# Shaping a nanobody against a bacterial toxin

The target is the toxin component of a bacterial toxin-antitoxin system, possibly a single domain of it.

Target sequence: MEIHWSDEKNDLLKQKFGFGFERIVIALSEGMLLDDRRHVNIERYAHQRQLVVEIEGYAFIVPYVETERGVFLKTFFPSRKAVRSREQEQTWQ

Starting nanobody: QVQLVESGGGLVQPGRSLRLSCAASGYTVSSSSMAWYRQAPGKQRELVASILSPGLKIYADSVKGRFTISRDNGKNTVYLQMNSLKPEDTAVYYCNVITRGYWGQGTQVTVSS

Predicted starting complex, target first:
């Protein structure tokens, strides 16, 4: 199972943000995954999930789908919500 | 309600293997994102490996090629196979449900001559 994406989309994201999907993969390896959840509109996007990943103190939403090869990352964009510290999120427990 | 119980730690010589288990109750591992973290004395907790909902496996660079995360849905259990252990792997290992902060009590792994 592998992570993959459109190279064309990745180039556009690099132009827009200064980094592409490779930086998402690095963040995952650094333990910066904050959430892995179903899309908020389950009826329209039932097959789509979202990763929430922290990069340099900012949260990014990363829509993805499962494929036969593994996980296809569709895009990413900044979340409007600020990243919370783990201590402020003690209600997880 | 949710309980995570780690087991399988111990004292081993460098180069040996251990298999850690994380048995879950009150939570279904088959459709979830689970992780192993470790914390050595005086250091911050760090990711070791995670397994995402679709089964994608992510590893910290320091353990790639040596450690393997897996899950057994029939036993509702997540595993960490640790091969070629090094003294630097000495730590308390914790199982975690990513996003909701459910943690086990941890299992000690000590790698020493």
């Amino acid at each position: 199972m592998e992570i993959h994406w459109s190279d064309e989309k990745n180039d556009l994201l690099k132009q827009k943000f200064g980094f592409g999907f490779e930086r998402i993969v690095i963040a995952l390896s650094e333990g910066m995954l904050l959430d892995d959840r179903r899309h908020v509109n389950i009826e329209r996007y039932a097959h789509q999930r979202q990763l929430v990943v922290e990069i340099e103190g900012y949260a990014f939403i990363v829509p993805y789908v499962e494929t036969e090869r593994g996980v296809f990352l569709k895009t990413f964009f900044p979340s409007r919500k600020a990243v919370r510290s783990r201590e402020q999120e003690q209600t997880w427990q | 309600q949710v309980q995570l119980v780690e087991s399988g730690g111990g004292l081993v010589q460098p180069g040996r293997s251990l298999r850690l288990s994380c048995a879950a109750s009150g939570y279904t591992v088959s459709s979830s994102s689970m992780a192993w973290y470790r914390q050595a004395p005086g250091k911050q907790r760090e990711l070791v490996a995670s397994i995402l909902s679709p089964g994608l496996k992510i590893y910290a660079d320091s353990v790639k090629g040596r450690f393997t995360i897996s899950r057994d849905n029939g036993k509702n259990t997540v595993y960490l196979q640790m091969n070629s252990l090094k003294p630097e792997d000495t730590a308390v290992y914790y199982c975690n449900v990513i996003t909701r902060g459910y943690w086990g009590q941890g299992t000690q792994v000590t790698v020493s001559s």

All structures and binding effects here are computed, and none is an experimental measurement. Numbering is sequential along each chain, following no antibody scheme.

The starting design lays CDR2 across the target's N-terminus, the strand residues Y64, E66 and V71, and helical L28. Binder S33 and S53 hydrogen-bond to target D36, CDR3 rests against target L33 and D35, and framework L47 meets target G31. Each trial makes substitutions in the parent, the best design so far.

## Trial 1

Binder S53, in CDR2, hydrogen-bonds through its backbone to target D36. What does S to N at position 53 do?

Prediction: Affinity falls, and no reliable pose emerges. The larger side chain may crowd this close backbone approach.

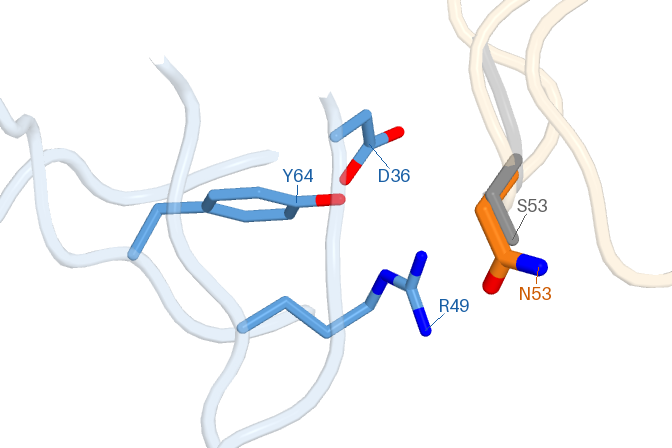
S to N at position 53 near target D36, R49 and Y64, with the old side chain gray, the new orange and target residues blue. Only one of the repeated predictions is pictured each time, with dashes for its possible hydrogen bonds; the description keeps to bonds found in a majority of the models.

## Trial 2

In CDR2, L56 contacts target M1, E2, I3 and V71, while I58 touches target L28. How do L to V at position 56 and I to N at position 58 fare together?

Prediction: The pair comes out far behind, with uncertain placement. Lost hydrophobic contact is a plausible cause, but the substitutions cannot be separated here.

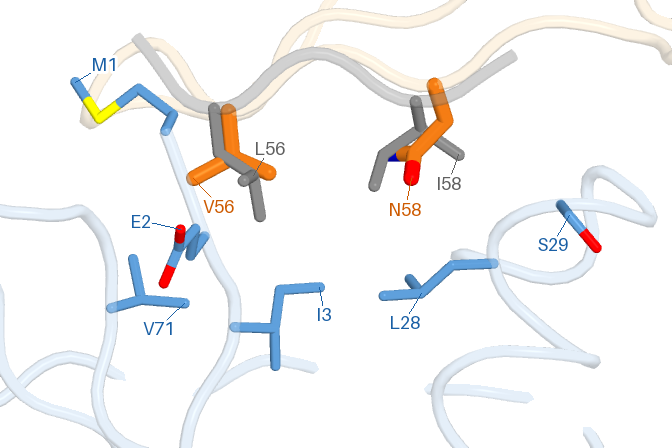
Substitutions at positions 56 and 58 near target M1, I3, L28 and V71.

## Trial 3

CDR2's P54 nestles against target Y64, E66 and V71. What follows from P to R at position 54?

Prediction: Affinity drops sharply, and the binder finds no dependable pose. Although arginine could pair with target E66, proline's compact, rigid ring probably fits better.

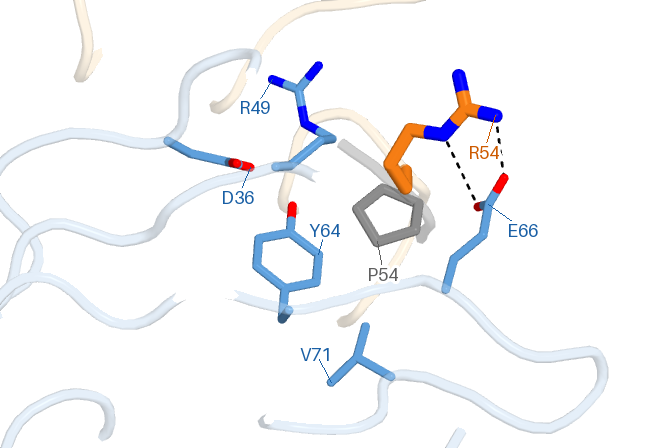
P to R at position 54 near target Y64, E66 and V71.

## Trial 4

CDR2's L52 grazes target L33, D36 and L51; CDR3's G101 makes no lasting contact. What about L to Y at position 52 with G to F at position 101?

Prediction: The calculation strongly disfavors the pair and leaves the pose unresolved. Either ring might crowd the interface or distort its loop.

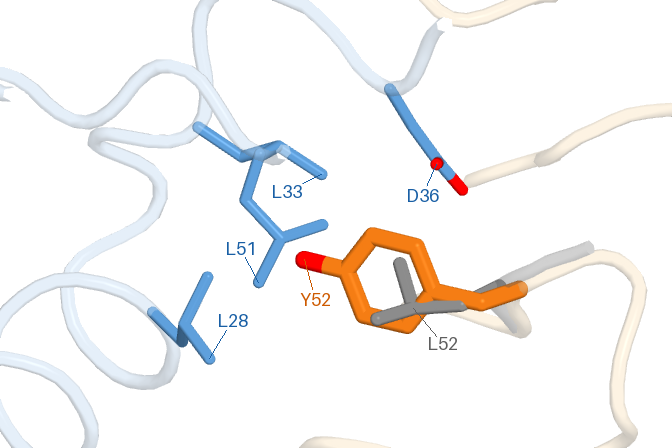
L to Y at position 52, overlaid on the parent's pose, near target L33, D36 and L51.

## Trial 5

Binder S53 still makes its backbone bond to target D36. How does S to A at position 53 compare?

Prediction: Predicted affinity rises, and this becomes the parent. The backbone bond survives. Taken with the asparagine result, this suggests a tight site that needs no side-chain polarity.

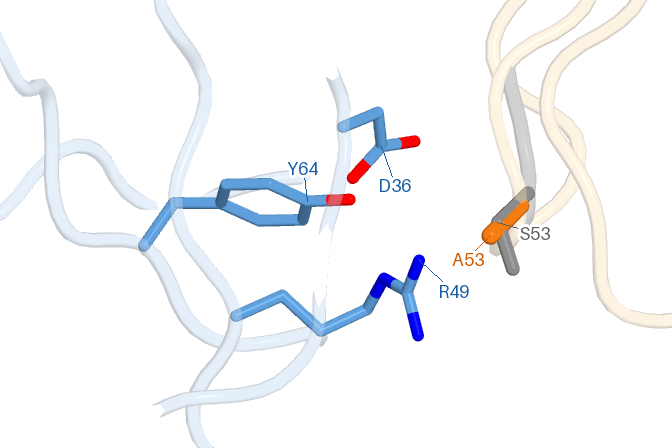
S to A at position 53 near target D36, R49 and Y64.

## Trial 6

In CDR1, S31 only brushes target R49. What is the effect of S to D at position 31?

Prediction: It is expected to enhance affinity and is carried forward. D31 forms a backbone hydrogen bond to target R49. Binder S32 gains a bond to target D36's backbone, T99 bonds to target D35, and L52 meets target L51. Negative charge near target arginines may help seat the loop.

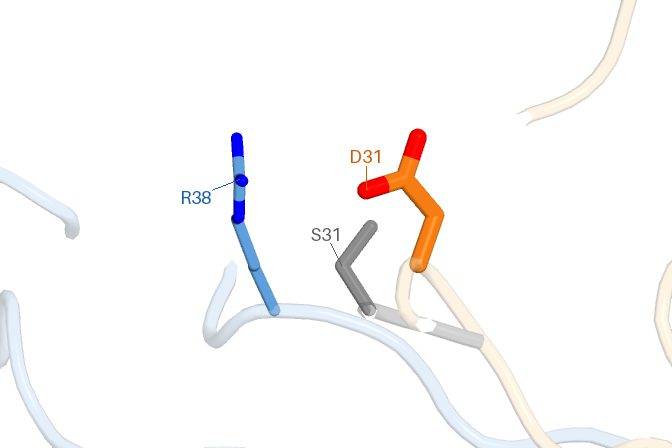
S to D at position 31 near target R38, with the old binder overlaid on the new pose.

## Trial 7

Binder D31 now bonds to target R49. What happens with D to F at position 31?

Prediction: Affinity falls steeply. F31 holds no persistent contact, and binder S32, L52 and I98 lose target D36, L51 and L34, respectively. A bulky nonpolar ring seems to unsettle this polar edge.

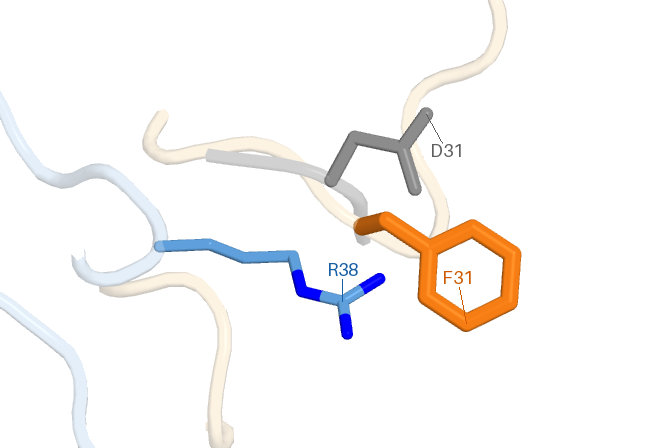
D to F at position 31 near target R38.

## Trial 8

Binder L56 covers target M1, E2, I3 and V71. What does L to V at position 56 do alone?

Prediction: Little changes, so the parent stays. Valine trades target E2 for G70 and keeps the hydrophobic partners. This points toward position 58 in trial 2, although that parent differed.

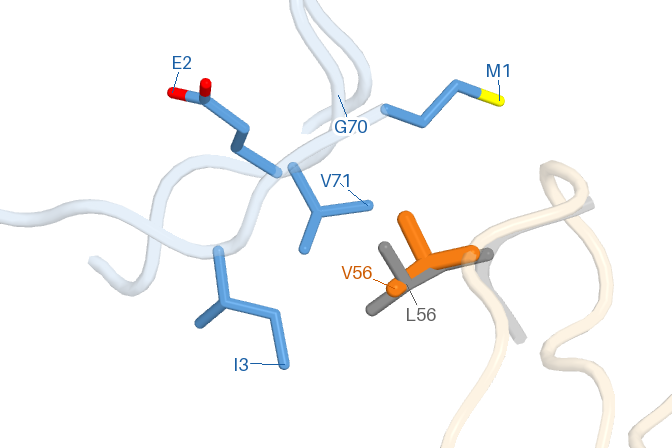
L to V at position 56 near target M1, I3, G70 and V71.

## Trial 9

CDR3's I98 lies against target L33 and L34. Where does I to V at position 98 lead?

Prediction: The variant comes out ahead and becomes the parent. Valine keeps both leucines, and framework Y37 gains a hydrogen bond to target G31's backbone. The shorter side chain may let the binder settle closer.

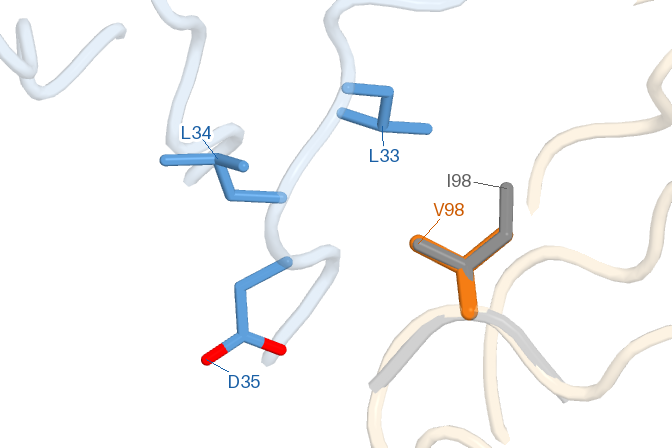
I to V at position 98 near target L33, L34 and D35.

## Trial 10

CDR1's S32 hydrogen-bonds to target D36's backbone. How does S to D at position 32 fare?

Prediction: It is expected to hurt badly. D32 forms a salt bridge with target R49 and binder T99 touches target D36, but the bonds from binder S32 and D31 disappear. The charge pair apparently cannot replace that network.

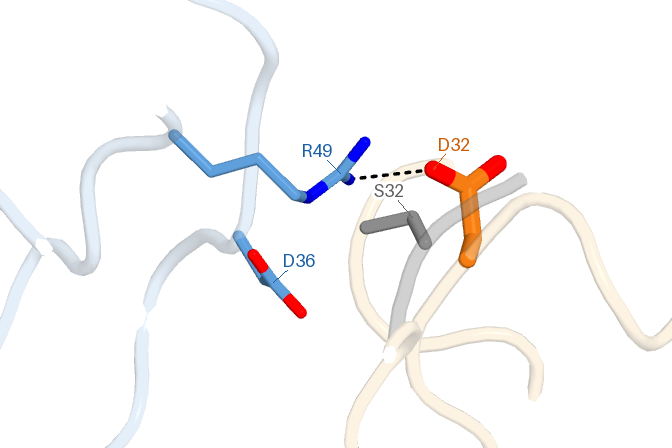
S to D at position 32 near target D36 and R49.

## Trial 11

Binder L56 sits against the target's N-terminus and V71. What comes of L to Y at position 56?

Prediction: The two designs are about level, and the parent stays. Tyrosine keeps the same partners; binder T99 gains packing with target D35 while L47 loses target E30. The site appears forgiving about size.

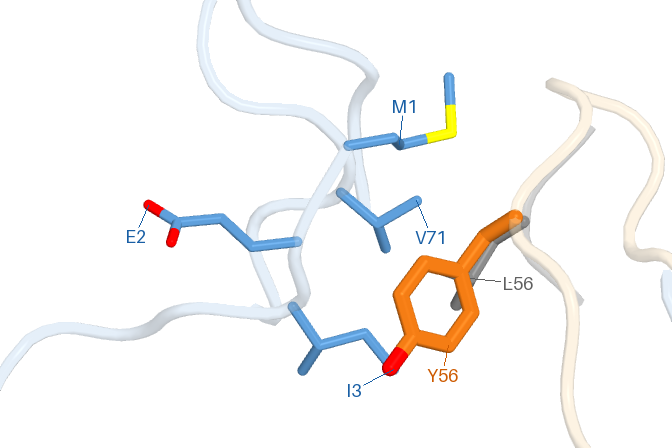
L to Y at position 56 near target M1, E2, I3 and V71.

## Trial 12

Binder I58 touches target L28 and S29, and V98 touches target L33 and L34. What about I to T at position 58 with V to T at position 98?

Prediction: Together they are expected to reduce affinity. Both threonines keep those partners, but binder S33 loses its bond to target D36, and L47 loses target E30. Hydroxyls may suit these leucine surfaces poorly; neither substitution can be singled out.

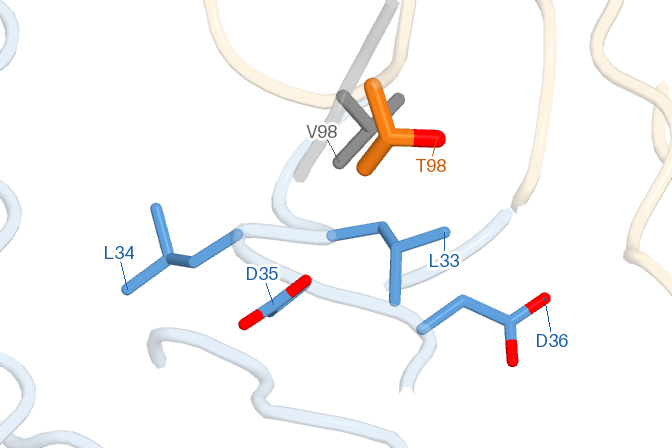
V to T at position 98 near target L33, L34, D35 and D36.

## Trial 13

CDR2's G55 skims target M1, beside L56 and its N-terminal contacts. How do G to N at position 55 and L to D at position 56 perform?

Prediction: They fall far behind, without a trustworthy pose. Aspartate brings charge to a mostly nonpolar patch near target E2, and losing glycine could strain the turn; either may contribute.

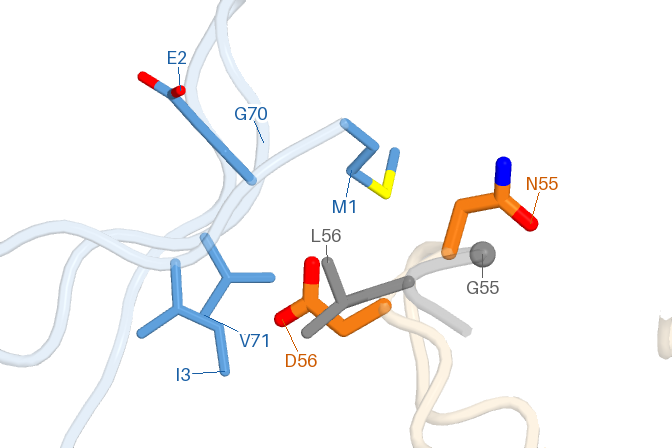
Substitutions at positions 55 and 56, overlaid on the parent's pose, near target M1, E2, I3 and V71.

## Trial 14

Binder S33 touches and hydrogen-bonds to target D36, while T99 bonds to target D35. What results from S to A at position 33 with T to S at position 99?

Prediction: The calculation favors the pair, which becomes the parent. Both hydrogen bonds go, yet each residue still touches its aspartate. Smaller side chains may fit better, but the contacts do not explain the gain or apportion it.

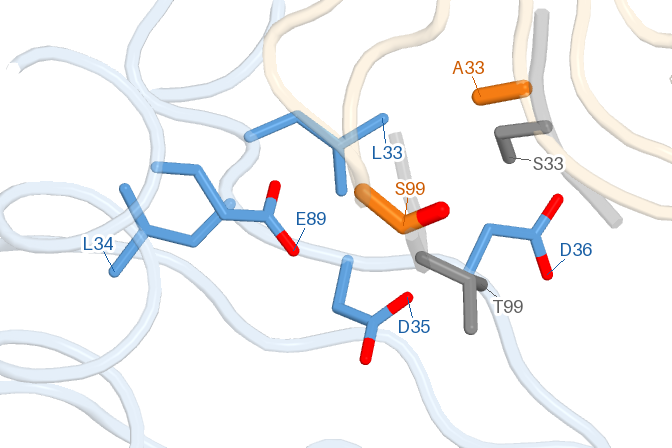
Substitutions at positions 33 and 99 near target D35 and D36.

## Trial 15

CDR2's Y59 has only glancing contact with target S29. Does Y to W at position 59 matter?

Prediction: Affinity is essentially unchanged, and the parent stays. Tryptophan is equally peripheral, which probably explains the indifference.

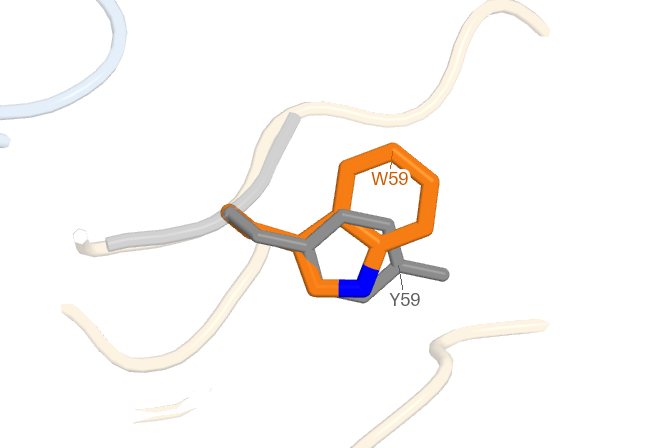
Y to W at position 59, with no target residue close enough to draw.

## Trial 16

Binder I58 meets target L28, and V98 meets target L33 and L34. What follows from I to L at position 58 with V to L at position 98?

Prediction: Affinity falls markedly. L58 retains target L28, but L98 loses target L34. Both side chains remain hydrophobic, so shape likely matters at one or both sites.

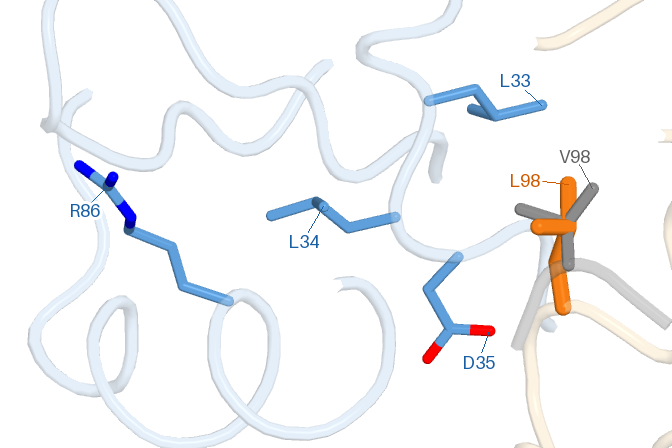
V to L at position 98 near target L33, L34 and D35.

## Trial 17

Binder L56 contacts target M1, E2, I3 and V71. What does L to R at position 56 do?

Prediction: It is expected to hurt, so the parent stays. Arginine bonds to target M1's backbone and keeps the hydrophobic partners, but loses target E2, while binder S99 leaves target D35. This patch seems to prefer uncharged side chains.

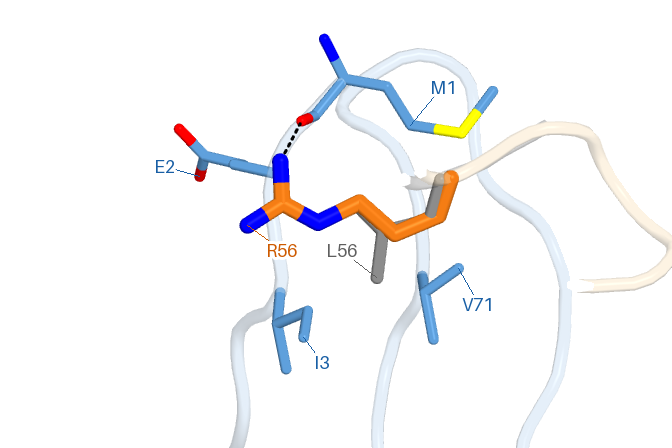
L to R at position 56 near target M1, E2, I3 and V71.

## What this target wants

The best design comes from trial 14 and carries D31, A33, A53, V98 and S99. It is predicted to bind far better than the start, with a confidently modelled interface.

Final sequence: QVQLVESGGGLVQPGRSLRLSCAASGYTVSDSAMAWYRQAPGKQRELVASILAPGLKIYADSVKGRFTISRDNGKNTVYLQMNSLKPEDTAVYYCNVVSRGYWGQGTQVTVSS

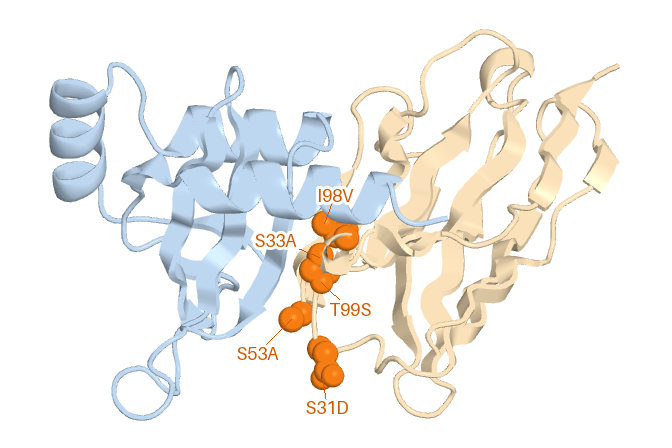
The final complex, with the target pale blue, the binder pale orange and substituted side chains as orange spheres.

Around target D35, D36 and R49, the predictions favor small side chains and backbone-mediated hydrogen bonds: binder D31, S32 and A53, plus A33 and S99, tested only together.

On the nonpolar surfaces, they favor binder P54 against target Y64 and E66, an uncharged hydrophobic residue at position 56 against the N-terminus, I58 against target L28, and V98 against target L33 and L34. Binder L52 adds contact with target L51, and framework Y37 and L47 hold the region around target G31.

The predictions argue against bulk at positions 31, 53 and 54, aspartate at 32, arginine at 56, and paired threonines or leucines at 58 and 98. An added salt bridge or hydrogen bond is not necessarily favored when existing contacts are lost with it.